Side-chain preferences of a minibinder against ribosomal protein uL10

The target was large ribosomal subunit protein uL10 from Bacillota, a component of the ribosomal stalk.

Target sequence: MAVTTQKQAIVAQMKENLSEAKGAVLVGYHGLTVAQVTDLRRKFLAEDVEYKVIKNTLTRIAVNELGIEGFAEHLEGPTALAISKTDAVAPARIIENFIKDTKTEAIDVKVGLVEGKLINADEVKALAKLPNREGMLSMLLSVLQAPIRNVAYAVKAVSEAKDETVA

Starting 64-residue minibinder: SSEEELRAMRLFFMILVRIGREDPEYRRRVRRLFREYYRRLEREGDEISERIREILREMLRRLQ

Structure prediction before any mutation:
């Protein structure tokens, strides 16, 4: 084995966390104050989201062994991973709300994972805007009630819902 | 473009499915709405309707 037993354990734990994740968001960070980091970690803890500074070389091994294509090229510079095993939306919502509330440029959303599928930074932003569970059903009902004869209208209705609720 | 919109719709439906896998009542409501939408789309012969039906078939499989 080319890595130490400790590094092997870190890779194994990362693989388990990513495979069990309902949602995850990879961020780059630079220049967050201690107060900001503390506040962000508290918000994650409140919703059972694990927020962890990661070792890029070890995480690259983990994502490659899981076969998650497109993730590894974003593992550059200081990075952290927010993972929820219970809520696919919470990591995205907490991060995007934090950026919006503090107006920080110290966090850069790189990519996310939903059900093991890679989503880009714009899709993470869209995910963060999803309403509560009842609101999502209302959105689905609205999509169903769009006039199907007008294909352009039906597609636009979904796009507008994405911008307001999914985006 | 319609490819971006279909991708966004798929993401939205996948989140609904995820919630439904953990909440049987939510699952039943989502499944019923997906089937209703599928039935409406069957009346259309265009490519977009067929693409959405493919997404719905996948989502319904995930809900059982």
């Amino acid at each position: 084995m080319a890595v130490t037993t400790q590094k092997q354990a870190i890779v194994a734990q990362m693989k388990e966390n990513l495979s069990e994740a309902k949602g995850a968001v990879l961020v780059g960070y630079h220049g967050l104050t201690v107060a900001q980091v503390t506040d962000l970690r508290r918000k994650f803890l409140a919703e059972d989201v694990e927020y962890k500074v990661i070792k890029n070389t070890l995480t690259r091994i983990a994502v490659n062994e899981l076969g998650i294509e497109g993730f590894a090229e974003h593992l550059e510079g200081p990075t952290a991973l927010a993972i929820s095993k219970t809520d696919a939306v919470a990591p995205a919502r907490i991060i995007e709300n934090f950026i919006k509330d503090t107006k920080t440029e110290a966090i850069d959303v790189k990519v996310g994972l939903v059900e093991g599928k890679l989503i880009n930074a714009d899709e993470v932003k869209a995910l963060a805007k999803l309403p509560n569970r009842e609101g999502m059903l209302s959105m689905l009902l609205s999509v169903l009630q769009a006039p199907i004869r007008n294909v352009a209208y039906a597609v636009k209705a979904v796009s507008e819902a994405k911008d307001e609720t999914v985006a | 473009s319609s490819e971006e919109e279909l991708r966004a719709m798929r993401l939205f439906f996948m989140i609904l499915v995820r919630i439904g896998r953990e909440d049987p009542e939510y699952r039943r409501r989502v499944r019923r709405l997906f089937r209703e939408y599928y039935r409406r789309l069957e009346r259309e012969g265009d490519e977009i309707s067929e693409r959405i039906r493919e997404i719905l078939r996948e989502m319904l499989r995930r809900l059982q």

The site combined a hydrophobic surface, including target L127, M136, L140 and L144, with charged residues such as target K22, E115, E123 and R133. The binder engaged it mainly through its first two helices. Below, residues numbered above 64 belong to the target, and the others to the binder unless labelled otherwise.

All structures and changes in binding were computational predictions, not experimental observations. Each mutant was made from, and compared with, the best design so far, called the reference.

1. E5→F + A8→H ranked far worse than the starting design. In helix 1, E5 had only grazed V155 and A8 had lacked a steady partner. The mutant could not be placed reliably on the target, so crowding by either new ring remained conjecture.

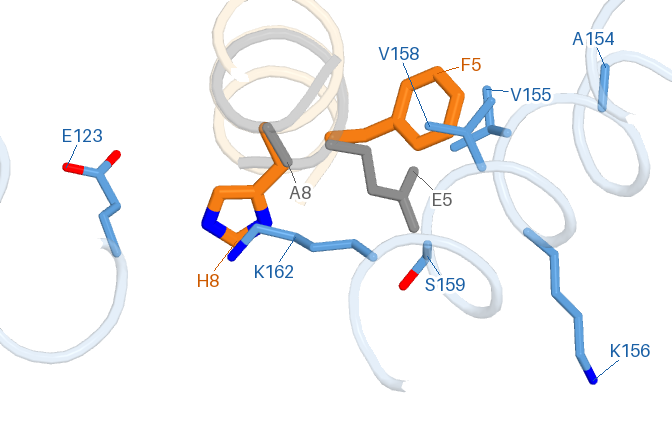
E5→F + A8→H overlaid on the reference pose near target E123, V155 and S159, with old side chains gray, new ones orange and target residues blue. Dashes in these pictures mark polar contacts in a single prediction; the text goes by what most predictions agree on, which may be fewer bonds.

2. F12→R + E44→N ranked about the same, leaving the reference unchanged. F12 had packed against M136, M139 and L140, whereas arginine lay against L130 and M139, perhaps substituting its aliphatic stem for the ring. Loop residue 44 and nearby L41 both lost contact with I148.

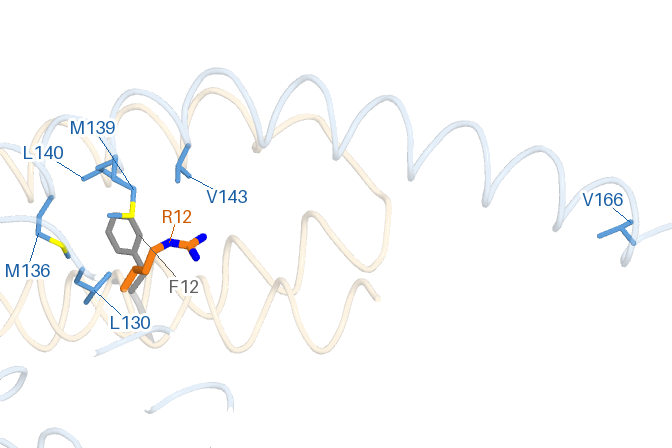
F12→R with target L130, M136, M139 and L140.

3. A8→K + L33→I had a large positive predicted effect and became the reference. Lysine formed a salt bridge with D122 from a previously unused position. In helix 2, isoleucine kept L140 and L144 and added L141, while elsewhere L11 gained I119 and E44 lost I148. Charge pairing and broader hydrophobic packing could both have contributed.

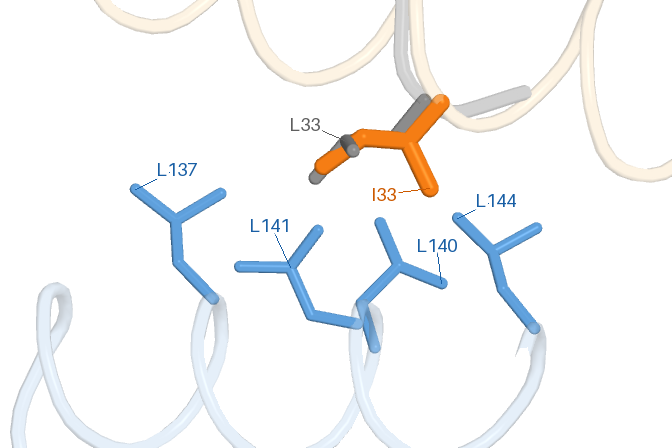
L33→I with target L137, L140, L141 and L144.

4. R40→K was predicted to bind better and was carried forward. In the reference, this helix 2 arginine only brushed L144. Lysine hydrogen-bonded to the backbone of L144 and A146 and packed against I148, while Y37 and I52 reached V151 and E44 regained I148. Lysine may have seated this region better, although arginine had made the same hydrogen bonds in the starting design.

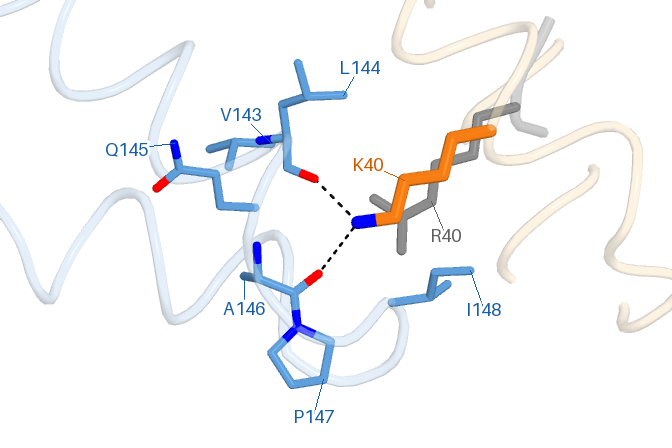
R40→K beside target L144, A146 and I148.

5. L11→H + I19→W ranked far worse. L11 had nestled among V114, I119, E123 and L127, and I19 had rested against R133. No dependable pose emerged, but a polar ring in a largely hydrophobic pocket or excess bulk beside R133 could have been responsible.

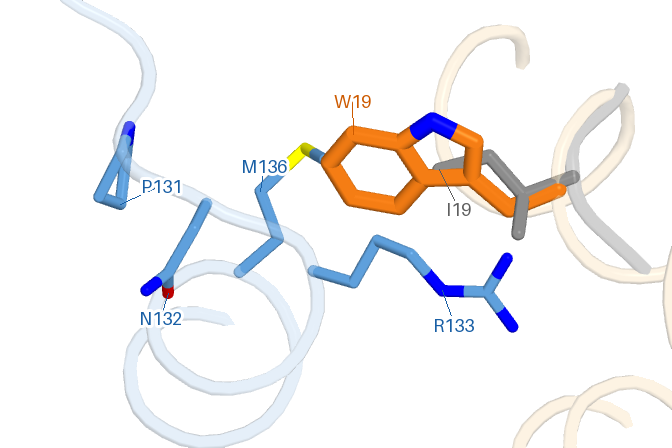
I19→W overlaid on the reference pose near target P131, R133 and M136.

6. For I15→V + Y26→F + I48→E, the predicted effect was negative. The shorter valine kept L130 and M136 but lost V89 and L127. Phenylalanine, lacking the hydroxyl, lost the hydrogen bond to the R133 backbone while adding packing with M136, and E48 in helix 3 reached I148. The binder also shifted on the target, further obscuring each mutation's share.

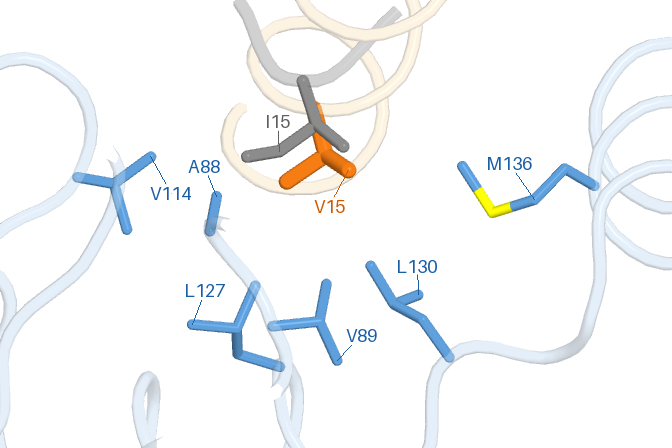
I15→V among target V89, L127, L130 and M136.

7. M9→L + Y37→L + I48→E was predicted to bind worse. Residue 9 exchanged V151 for V155, and residue 37 kept L144 but lost V143 and V151. E48 and E5 formed salt bridges with K156, while F13 left L140. Lost packing may have outweighed the new charge pairs.

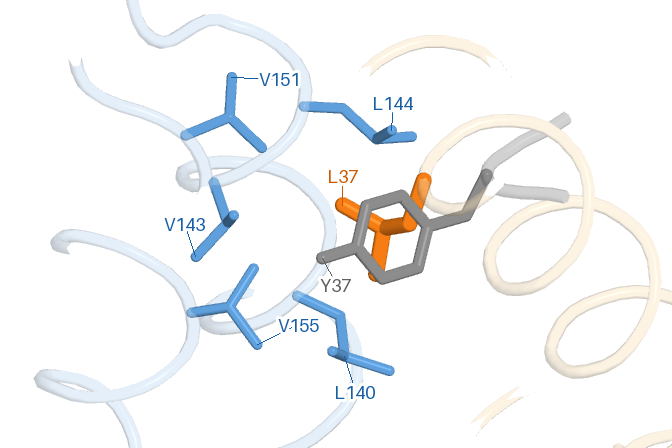
Y37→L with target V143, L144 and V151.

8. F12→Y + I33→Y + E44→H had a strongly negative predicted effect. F12 and I33 had shared the hydrophobic surface around L140, and E44 had touched I148. The mutant's placement was uncertain. Since an earlier mutant had tolerated changes at 12 and 44, the bulky tyrosine at 33 was a plausible but unproven cause.

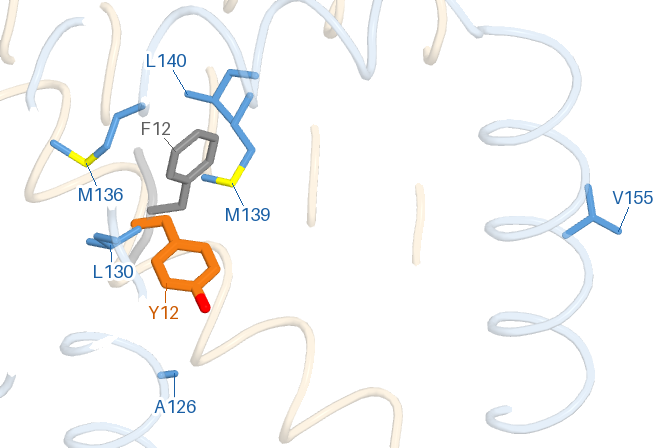
F12→Y with target L130, M136, M139 and L140.

9. I15→V + R18→S + Y37→L ranked better, and all three mutations entered the reference. R18 had paired with E115 but lay close to the likewise positive target K22. Serine removed that charge and hydrogen-bonded to E115. Residues 15 and 37 lost L127 and V151, respectively, while K8 gained S159, M9 gained V155 and F12 gained V158. Relief of repulsion was a reasonable inference, since the other two mutations had appeared in poorer mutants, but R18→S was not tested alone.

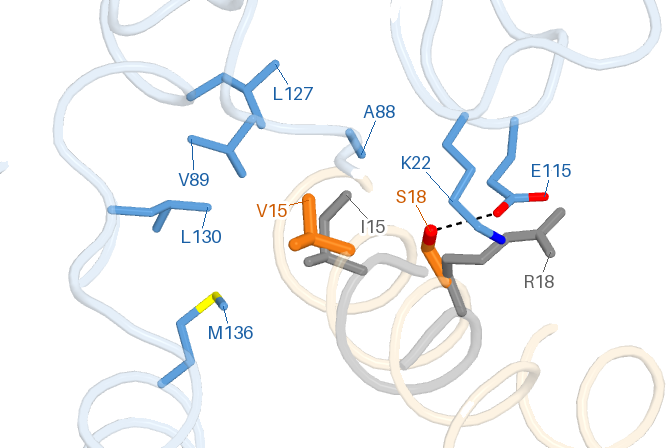
I15→V + R18→S with target K22, V89, E115 and L130.

10. K8→E + V15→Y + E44→V was predicted to bind far worse, and it yielded no reliable complex. Glutamate replaced the lysine paired with D122, probably turning attraction into repulsion. Tyrosine may also have overfilled the space among V89, L130 and M136, while the fate of residue 44's contact with I148 was unknown.

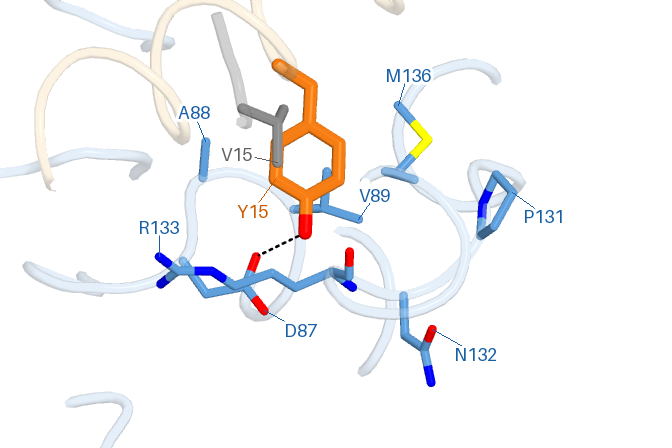
V15→Y near target V89, P131, R133 and M136.

11. K8→I + V15→A + K40→R ranked far worse. Isoleucine lost the D122 salt bridge and only skimmed V155, alanine scarcely reached L127, L130 and M136, and L11 left V114. Arginine preserved the contacts of K40, so the visible losses lay along helix 1, though a cost at position 40 was not excluded.

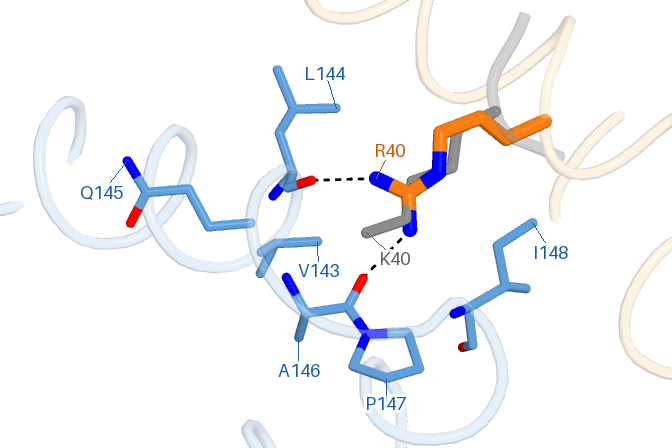
K40→R beside target L144, A146 and I148.

12. The predicted effect of M9→V + E36→R + E44→Q was negative. The three positions retained their respective partners, V155, L144 and I148, and R7 added packing against E123. These contacts did not explain the decline.

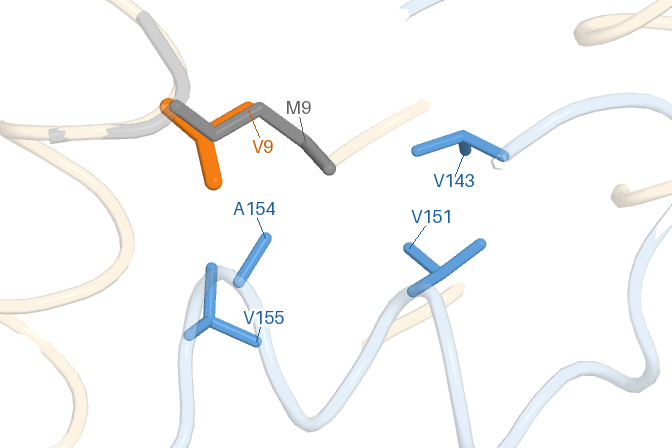
M9→V with target V143, V151, A154 and V155.

13. R29→W + K40→L + L41→W ranked far worse. No trustworthy pose was obtained, but tryptophan could not reproduce the salt bridge from R29 to E134, nor could a leucine side chain hydrogen-bond to the backbone of L144 and A146. Either loss may have mattered, as may added bulk where L41 had lightly touched I148 and V151.

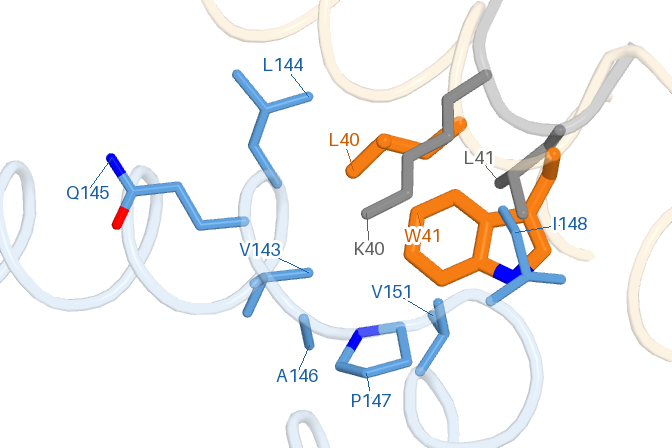
K40→L + L41→W overlaid on the reference pose near target L144, A146, I148 and V151.

14. E5→W was predicted to bind worse. Tryptophan packed against V155 and K156, which glutamate had merely grazed, and L37 and L41 gained V151. However, K8 lost S159 and F12 lost V158, suggesting that the large ring made its contacts at the expense of its helix 1 neighbours.

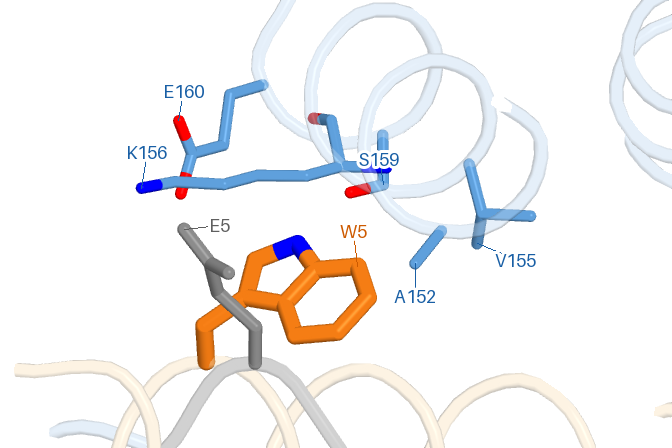
E5→W with target A152, V155, K156 and S159.

15. R7→V + R29→H had a negative predicted effect. Valine touched E123 and histidine still lay against L137, but the arginines' salt bridges to E123 and E134 were gone. K8 also lost D122, A126 and S159. Poorer pairing with the target's acidic residues was the likely explanation.

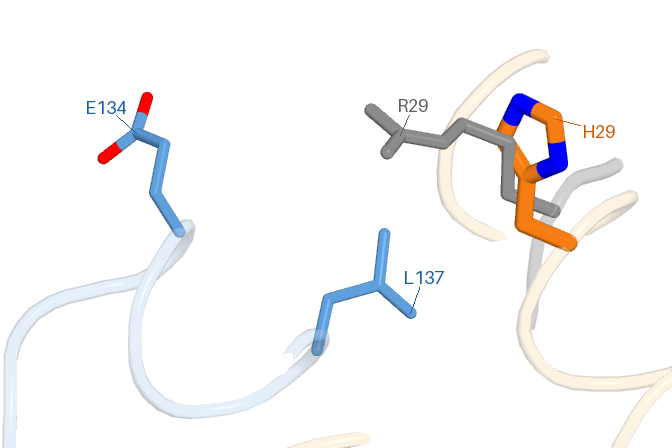
R29→H beside target E134 and L137.

16. L11→M + S18→Q + D23→A was predicted to bind far worse. Methionine traded V114 for A126, glutamine kept E115 and added a hydrogen bond to the backbone of target K22, and alanine removed the loop's salt bridge to R133. Binder E22 paired with R133 and R62 with E115, but K8 lost D122 and F12 lost L140. The new interactions apparently did not compensate.

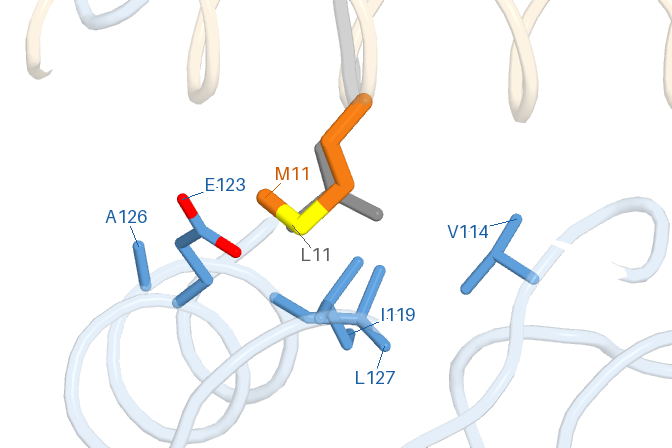
L11→M among target V114, I119, E123, A126 and L127.

17. S18→R + K40→R ranked far worse. R18 regained its salt bridge to E115 but again approached target K22, and R21 lost its own bridge to E115. R40 kept the backbone hydrogen bonds and packed against L144, which L37 no longer contacted. Renewed repulsion and altered helix 2 packing may both have contributed, consistent with mutants 9 and 4.

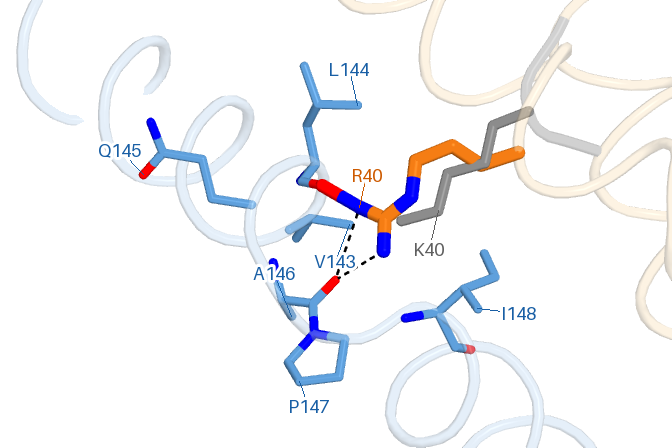
K40→R with target V143, L144, A146 and I148.

The best design was mutant 9, which ranked far better than the start and had a confidently predicted interface. It carried A8→K + I15→V + R18→S + L33→I + Y37→L + R40→K.

Final sequence: SSEEELRKMRLFFMVLVSIGREDPEYRRRVRRIFRELYRKLEREGDEISERIREILREMLRRLQ

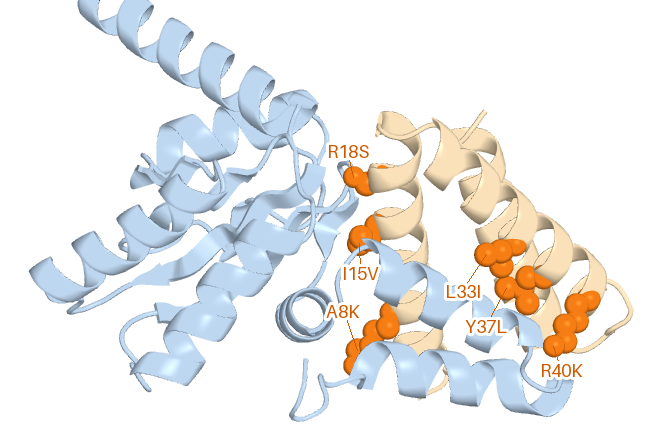
The final complex, with the target pale blue, the binder pale orange and side chains that differ from the start as orange spheres.

Overall, the predictions favored a hydrophobic centre built largely from moderately sized side chains: L11 against V114, I119 and L127, V15 against V89, L130 and M136, and L16, I33 and L37 along the target helix from M136 to L144. F12 packed broadly there, although one mutant tolerated arginine in its place. Around this centre, they favored positive residues at 7, 8 and 29 facing E123, D122 and E134, with D23 and Y26 engaging R133. A small, neutral, polar residue appeared to suit position 18, and lysine was preferred to arginine at 40, beside the backbone of L144 and A146.

The predictions disfavored tryptophan at 5 and, on the weaker evidence of combined mutations, new rings at 8, 11, 15, 19 or 33, alanine at 15, a positive charge beside target K22, and removal of the salt bridges to D122, E123, R133 and E134.